Varying an antibody against a Legionellales phosphagen kinase C-terminal domain-containing protein

The target sequence, possibly a single domain of this protein: MESVVNQIIHYEKQLLAKKDSVAVLINLIDDEFIEYGSNGKIHDKNEAARWLSLEDYSEATGTEFEAKLLVEDVVLLTYLSEMKQNHFSESKFARRISIWRRKNNIWRMVFHQGISLEK

The starting antibody Fv: VH: QVQLVQSGAEVKKPGSSVKVSCKASGGSFDDSIISWVRQAPGQGLEYLGEVLLLVGYINYNKKFKGRVTITADKSTSTAYMELSSLRSEDTAVYYCARLDIDEDDNTLNLDYWGQGTMVTVSS VL: DVVMTQSPLSLPVTLGQPASISCRSSQSEGFFGSPSSINWFQQRPGQSPRRLIYMVSNRDSGVPDRFSGSGSGTDFTLKISRVEAEDVGVYYCMQSTPSDSTFGQGTKLEIK

Computed backbone of the complex, before any changes:
């Protein structure tokens, strides 16, 4: 229980830091994955793979992680993110939610959404 | 030395299809991203889509809505772009572009372009 | 979706003088709401395009240091500190989103 939560937080941090190859990171994404973006656009796993493979020199971290085991194989994760486009940019903060699902004993992210916080 | 050589110019009738090839030599084809971009005569650049060869994922410009099909053959280091239901507006030079990993810093920052393939659609 | 607006569309410059090209975009979110990915491309007469700048300000390998990129939010700039004859061509900005990439209209740089 506690080790599962810590593992999922670790996986989320891997996706935020984007320091591993796309081949590693895409395995953390469920085939039915969706992300709600701005304007209500929906992004799928193909679009996630595209973005994970692009050179993106942003600094991203997460704090205030809270995890809730909704059922045995579903975890709701919430946290505060801080992102910069480059070293000279102001930080942008957002409240984020992710839903992680276990299938065949493997945990993958199946949903993500962020809500931008103003300055 | 990375080189991208595209297939030759084509003249097509409206309603037909065209398939442009992009053969790569040098570098690590299997780890690259191959993108397709077109340029109508006297106009700017337009993105069509890409294949992420390391993971096998393909992304398309949704404006083309299923008219573009991108494939790759790792055994011949060749990528393909097929455009169906051709219209006169599809007359353009079609480029492939390749983004490779720079082994010195392990980032995708080595950019290479093919010579372009002129596709003319006329009745 | 994303609209990329370049200014100016035609840029006559005296050799050895600086040049500046502006690009304005609608903002878009990347995966996890990451900032926009802005690239700059050069196309010399009769040649294929090549990338000069990626992720706003990073020069590609082999690009002279007289080229620099900057900007944030929706406003981005490509600068050439001292224009040389080989810089003649058309310059494009491009923004990547999770779904696609969108080029600006292009800016034709010429020596006057």
């Amino acid at each position: 229980m506690e080790s599962v939560v810590n593992q999922i937080i670790h996986y989320e941090k891997q996706l935020l830091a984007k320091k591993d190859s796309v081949a590693v990171l895409i395995n953390l994404i469920d085939d039915e994955f969706i992300e709600y973006g701005s304007n209500g656009k929906i992004h799928d796993k193909n679009e996630a793979a595209r973005w994970l493979s692009l050179e993106d020199y942003s600094e991203a971290t997460g704090t205030e992680f809270e995890a809730k085991l909704l059922v045995e194989d579903v975890v709701l994760l919430t946290y505060l993110s801080e992102m910069k486009q480059n070293h000279f940019s102001e930080s942008k903060f957002a409240r984020r939610i992710s839903i992680w699902r276990r299938k065949n004993n493997i945990w993958r992210m199946v949903f993500h959404q962020g809500i931008s916080l103003e300055k | 030395q990375v080189q991208l050589v595209q297939s030759g110019a084509e003249v097509k009738k409206p309603g037909s299809s065209v398939k442009v090839s992009c053969k790569a030599s040098g570098g690590s084809f299997d780890d690259s991203i191959i993108s397709w971009v077109r340029q109508a005569p006297g106009q700017g650049l337009e993105y069509l889509g890409e294949v992420l060869l390391l993971v096998g994922y393909i992304n398309y410009n949704k404006k083309f809505k299923g008219r573009v099909t991108i494939t790759a053959d790792k055994s011949t280091s060749t990528a393909y772009m097929e455009l169906s239901s051709l219209r006169s507006e599809d007359t353009a030079v079609y480029y492939c572009a390749r983004l490779d990993i720079d082994e010195d810093d392990n980032t995708l920052n080595l950019d290479y372009w093919g010579q372009g393939t002129m596709v003319t659609v006329s009745s | 979706d994303v609209v990329m607006t370049q200014s100016p569309l035609s840029l006559p410059v005296t050799l050895g003088q600086p040049a500046s090209i502006s690009c304005r975009s609608s903002q878009s979110e990347g995966f996890f709401g990451s900032p926009s990915s802005i690239n700059w491309f050069q196309q010399r007469p009769g040649q294929s395009p090549r990338r000069l700048i990626y992720m706003v300000s990073n020069r590609d390998s082999g690009v002279p240091d007289r080229f620099s990129g900057s900007g944030s939010g929706t406003d981005f700039t490509l600068k050439i500190s001292r224009v040389e004859a080989e810089d003649v061509g058309v310059y494009y900005c491009m923004q990547s989103t999770p779904s696609d990439s969108t080029f600006g209209q292009g800016t034709k740089l010429e020596i006057k």

Antibody residues carry the prefix HC for the heavy chain or LC for the light chain, and residues without a prefix belong to the target. Numbering runs sequentially along each chain and follows no antibody scheme. All structures and binding effects here were computed, not measured.

The site centered on a target helix running from Asn46 to Ser53. In the starting model, CDR-H2 and CDR-L3 met around Arg50, which formed a salt bridge with HC Glu50. CDR-L1 placed LC Phe31 against Phe33 and Trp51, and LC Phe32 against Leu15, Met109 and His112. CDR-L2 lay along Glu55, Asp56 and Tyr57 in the loop after the helix. Each design was made from the working design, meaning the best one so far, and compared with it.

The HC Leu52→Tyr variant was built from the starting antibody and was predicted to be the weaker binder. In CDR-H2, the leucine had rested against Ala49, Arg50 and Ser53, whereas tyrosine kept only Ser53. HC Val55 also lost Ala23, and the salt bridge from HC Lys62 to Glu47 disappeared. The longer, rigid ring probably fitted this face of the helix less well than a compact, branched side chain.

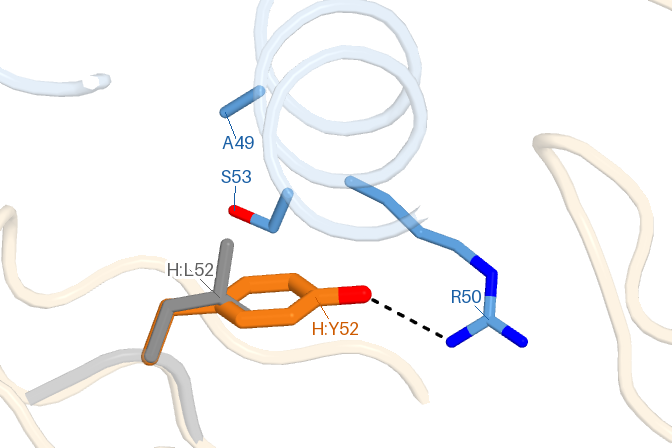
HC Leu52→Tyr beside Ala49, Arg50 and Ser53, with the old side chain in gray, the new one in orange and target residues in blue. Throughout, dashed lines are the polar contacts of just the one model drawn; some don't hold up in repeat predictions, and the text doesn't count them.

For LC Ser36→Thr, predicted binding was about equal to that of the working design. Both side chains only grazed Gln85 from CDR-L1, so the extra methyl group had little to engage. A hydrogen bond appeared elsewhere, between LC Gln27 and Asn39, without evident benefit. Serine stayed.

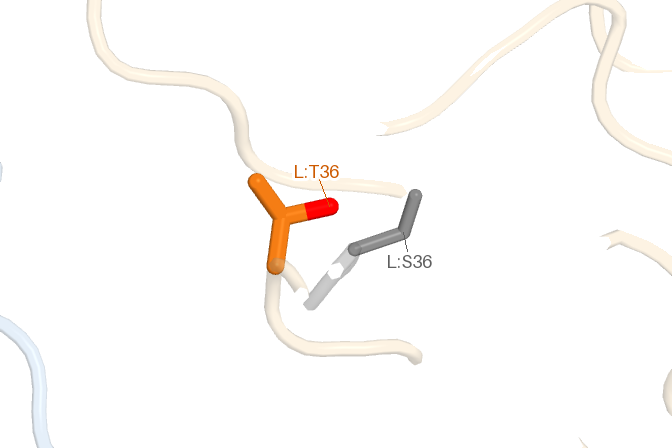
LC Ser36→Thr, with no target residue near enough to be drawn.

Relative to the working design, HC Asn59→Tyr seemed to leave modelled complex formation unaffected. This CDR-H2 position leaned on Arg50 with either side chain. HC Tyr47 lost its hydrogen bond to Arg50, and Glu47 lost its links to HC Lys62 and LC Ser99. The contacts did not explain why those losses cost so little, and the substitution was set aside.

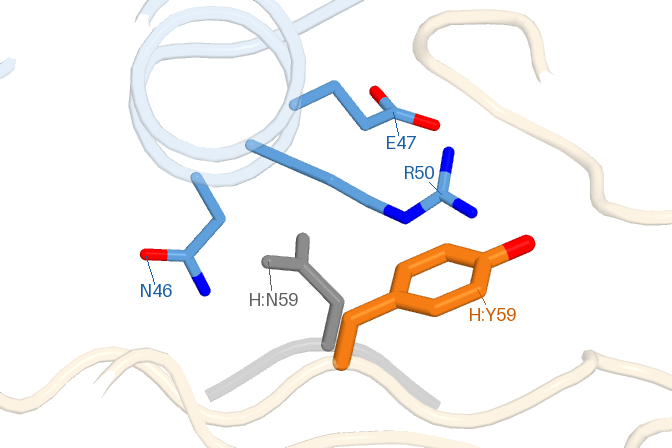
HC Asn59→Tyr with Asn46, Glu47 and Arg50.

The LC Phe32→Lys/LC Ser101→His design was predicted to be a far weaker binder. The phenylalanine had nestled among Leu15, Met109 and His112 while its backbone bonded to Glu35 and Arg96, and the CDR-L3 serine had hydrogen-bonded to Arg50. The variant could not be placed reliably on the target, so its contacts were unknown. A charge in a largely hydrophobic patch and a bulky ring beside Arg50 were both plausible causes, but neither was tested alone.

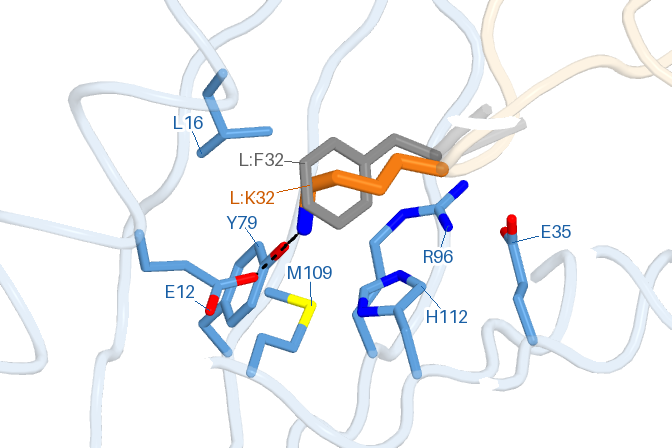
LC Phe32→Lys among target residues including Leu16, Glu35, Arg96, Met109 and His112.

With LC Pro98→Ala, predicted binding was far better than that of the working design. Proline had touched His43, while alanine lay against Glu47 and made a backbone hydrogen bond to Arg50. Its CDR-L3 neighbors changed too: LC Ser99 gained a backbone bond to Glu47, and LC Asp100 a salt bridge to Lys41. Removing the proline ring may have let the loop settle better against the helix, outweighing the loss of bonds from HC Tyr47, HC Lys62 and LC Thr97. This became the working design.

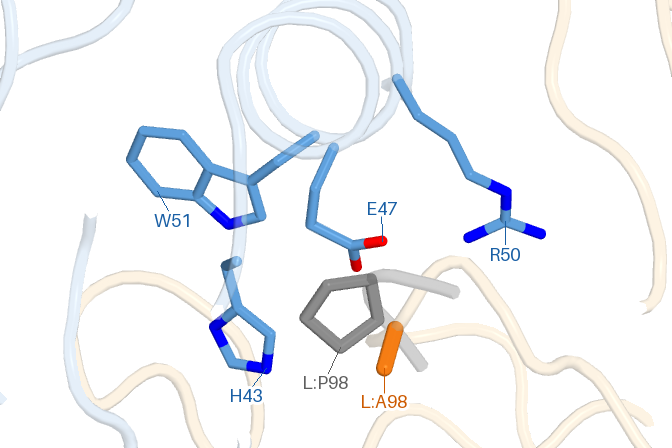
LC Pro98→Ala with His43, Glu47, Arg50 and Trp51.

On that background, HC Glu103→His appeared to favor complex formation in the model. The CDR-H3 glutamate had sat near Glu55, one negative charge beside another. Histidine instead hydrogen-bonded to Glu55 and the Asp20 backbone, rested on Ser53 and Leu54, and paired backbone to backbone with Ser53. HC Ile101 gained a similar pairing with Glu55. Relief of the repulsion probably let the loop draw closer, and the histidine was carried forward.

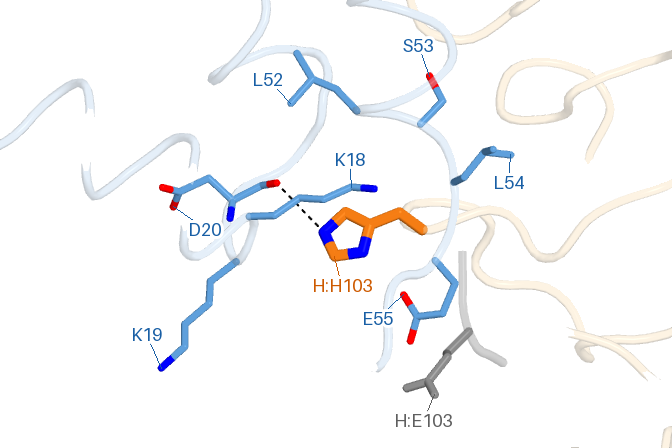
HC Glu103→His near Asp20, Ser53, Leu54 and Glu55, with the old antibody laid onto the new pose.

The LC Phe31→Trp/LC Ser99→Tyr variant was predicted to bind neither more strongly nor more weakly. Tryptophan covered much the same surface as phenylalanine, apart from His43. Tyrosine reached His43, stayed against Glu47 and hydrogen-bonded to Glu35. Meanwhile LC Phe32 traded its contacts with Glu35 and Met109 for contacts with Arg96. The larger rings seemed mainly to redistribute interactions, and neither was kept.

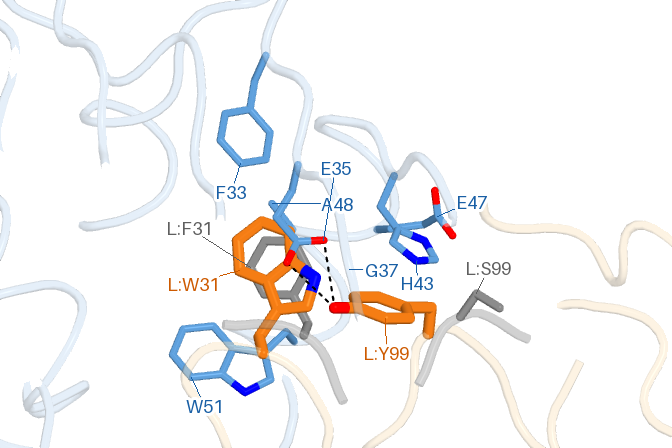
LC Phe31→Trp/LC Ser99→Tyr near Phe33, Glu35, His43, Glu47 and Trp51.

Computed binding for HC Ile101→Trp fell below that of the working design. Isoleucine had lain against Glu55 and shared a backbone hydrogen bond with it, but tryptophan found no lasting contact. HC Asp100 also lost Leu54, and HC His103 lost its bond to Asp20, suggesting that the large ring disturbed the seating of CDR-H3.

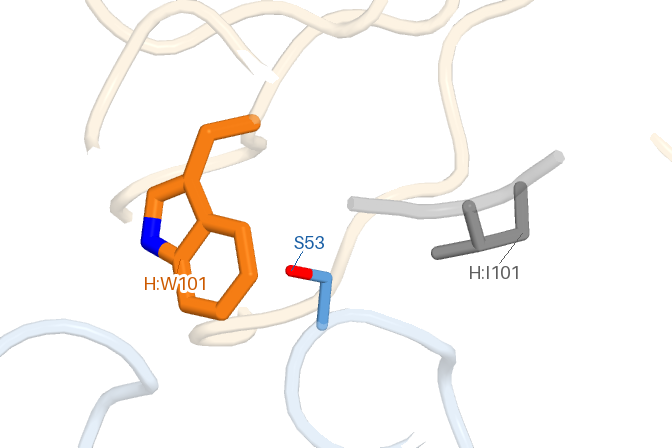
HC Ile101→Trp and Ser53, with the old antibody laid onto the new pose.

Relative to the working design, LC Gly33→Asp/LC Met55→Lys was predicted to strongly disfavor complex formation. The CDR-L1 glycine had skimmed Glu35, Met83 and Arg96, and aspartate held no consistent contact. In CDR-L2, lysine formed a salt bridge with Glu55 but gave up methionine's contacts with Asp56 and Tyr57. The whole pose shifted, and CDR-H3 lost its backbone pairing with Ser53 and Glu55. Either substitution could have been responsible, and the new salt bridge did not rescue the pair.

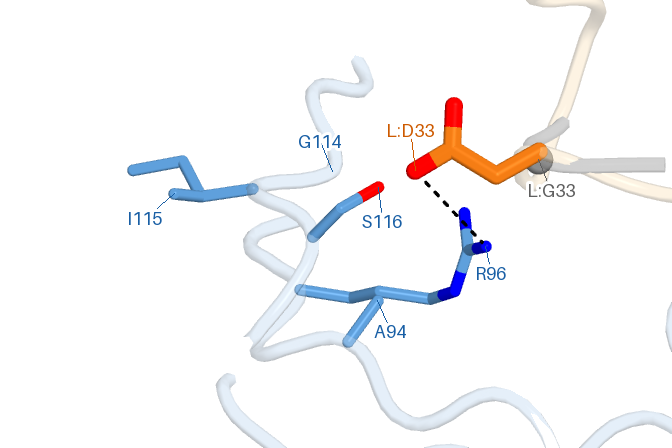
LC Gly33→Asp with Ala94, Arg96, Gly114, Ile115 and Ser116.

The HC Tyr57→Ile/HC His103→Arg design came out level with the working design in predicted binding. In CDR-H2, isoleucine kept Asn46 and Ala49 but lost Ile26 and Lys45. Arginine preserved the Ser53 pairing and bonded to the backbones of Lys18, Asp20 and Leu52, although it brought its positive charge close to that of Lys18. Gains and costs may have cancelled, and the pair was not adopted.

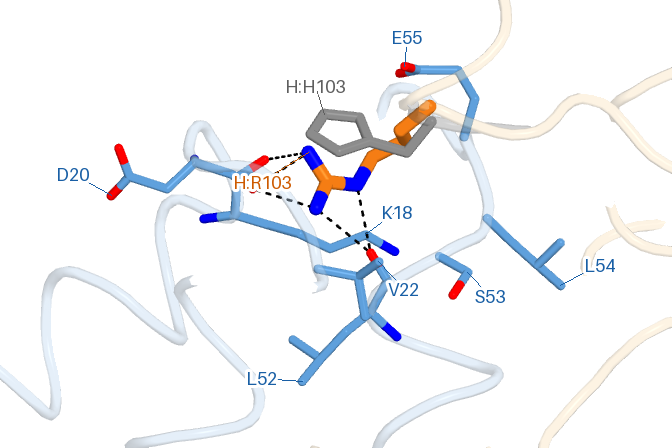
HC His103→Arg near Lys18, Asp20, Leu52, Ser53 and Glu55.

For HC Tyr57→Leu, expected binding was about the same as for the working design. Of tyrosine's partners, leucine retained only Asn46. Neighboring CDR-H2 residues lost contacts with Ala23, Asn46 and Ala49, while CDR-H3 gained some with Lys18 and Val22. The broad reach of the aromatic ring thus appeared dispensable, though the working design remained unchanged.

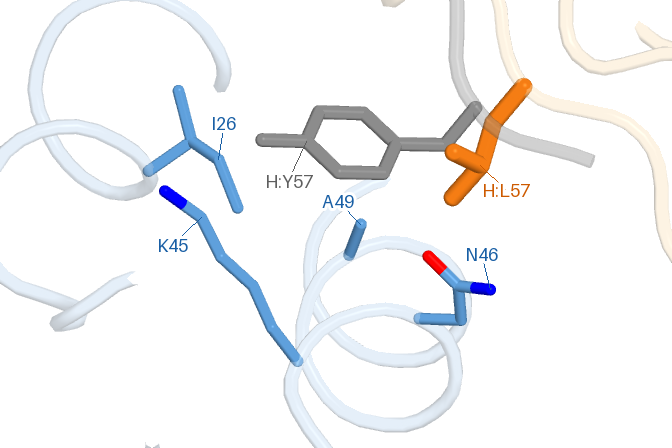
HC Tyr57→Leu with Ile26, Lys45, Asn46 and Ala49.

Against the working design, HC Tyr57→Gln/LC Asp100→Gln seemed to favor the modelled complex. HC Gln57 touched Asn46 and hydrogen-bonded to its backbone, which the leucine and isoleucine side chains could not do. In CDR-L3, LC Asp100 had by now been sitting near the like charge of Glu47, and its neutral replacement made no stable contact. LC Ser99 also regained a backbone bond to Glu47. The new hydrogen bonds, the reduced repulsion or both could have helped, and the two substitutions were carried forward together.

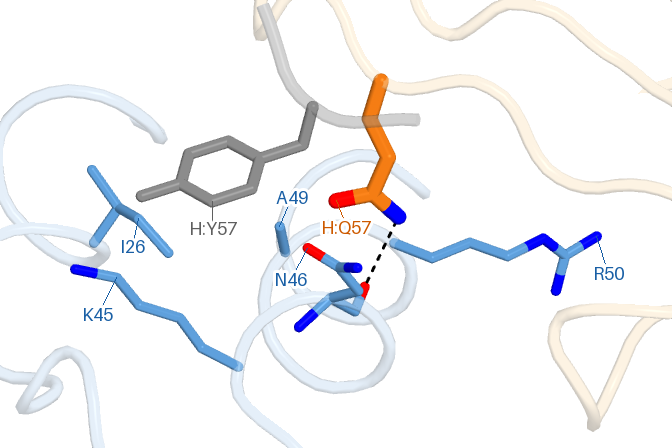
HC Tyr57→Gln with Ile26, Lys45, Asn46, Ala49 and Arg50.

The HC Asp102→Gly variant, built from this new working design, was the weaker binder by prediction. Either residue only brushed Ser53 and Glu55 from CDR-H3, so direct contacts did not explain the result. Glycine may have made the loop too flexible. Farther away, CDR-L3 lost backbone bonds from LC Ser96 and LC Ala98 to Arg50 and from LC Ser99 to Glu47, while LC Thr97 gained one to Arg50.

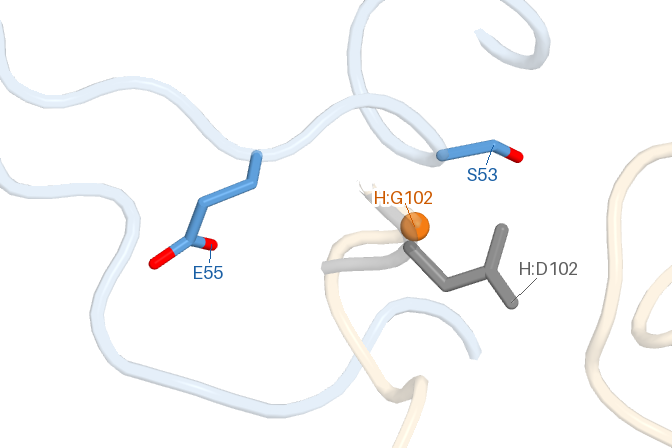
HC Asp102→Gly with Ser53 and Glu55.

Predicted binding for LC Ser99→Asn roughly matched that of the working design. Serine's backbone had bonded to Glu47, whereas asparagine leaned on Glu47 and made its backbone bond to Arg50. This looked like an even exchange along the same helix, and serine was retained.

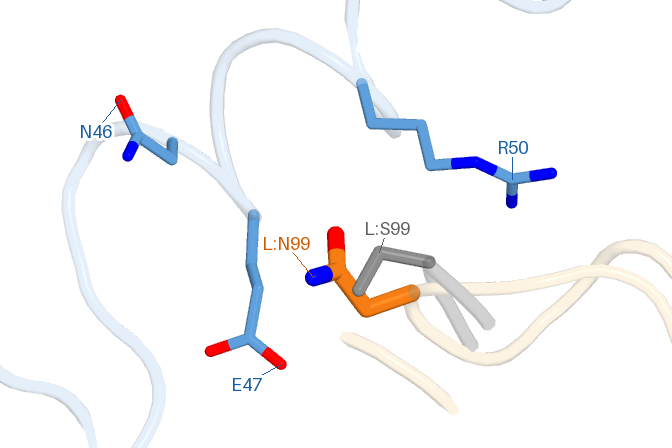
LC Ser99→Asn with Asn46, Glu47 and Arg50.

The best design overall carried HC Tyr57→Gln/HC Glu103→His/LC Pro98→Ala/LC Asp100→Gln and was predicted to bind far better than the starting antibody.

Its sequence: VH: QVQLVQSGAEVKKPGSSVKVSCKASGGSFDDSIISWVRQAPGQGLEYLGEVLLLVGQINYNKKFKGRVTITADKSTSTAYMELSSLRSEDTAVYYCARLDIDHDDNTLNLDYWGQGTMVTVSS VL: DVVMTQSPLSLPVTLGQPASISCRSSQSEGFFGSPSSINWFQQRPGQSPRRLIYMVSNRDSGVPDRFSGSGSGTDFTLKISRVEAEDVGVYYCMQSTASQSTFGQGTKLEIK

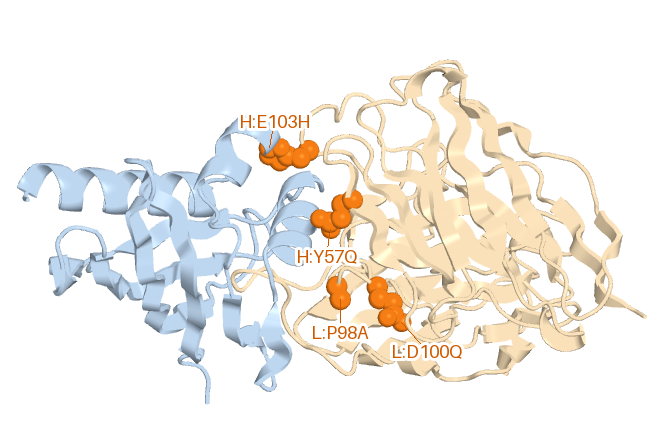
The whole final complex, with the target in pale blue, the antibody in pale orange and the side chains that differ from the start as orange spheres.

Taken together, the predictions favored a binder that surrounded Arg50, with a salt bridge from HC Glu50, compact hydrophobic packing from HC Leu52, and hydrogen bonds from LC Ser101 and the CDR-L3 backbone. Alanine was strongly preferred to proline at LC 98, while LC 99 and HC 59 tolerated change. The best model also set aromatic rings at LC 31 and LC 32 against the surface formed by Leu15, Phe33, Trp51 and Met109, and kept LC Met55 against Glu55 and Tyr57.

Along Ser53 to Glu55, the predictions favored backbone pairing with CDR-H3, with isoleucine at HC 101, aspartate over glycine at HC 102, and histidine at HC 103, where arginine was also tolerated as part of a pair. Glutamines at HC 57 and LC 100 were favored together, offering a hydrogen bond to Asn46 and a neutral neighbor for Glu47. The models argued against acidic side chains facing Glu55, and possibly Glu47, and against large rings at HC 52 or HC 101. New charges at LC 32, LC 33 and LC 55 also looked risky, although each was seen only alongside another substitution.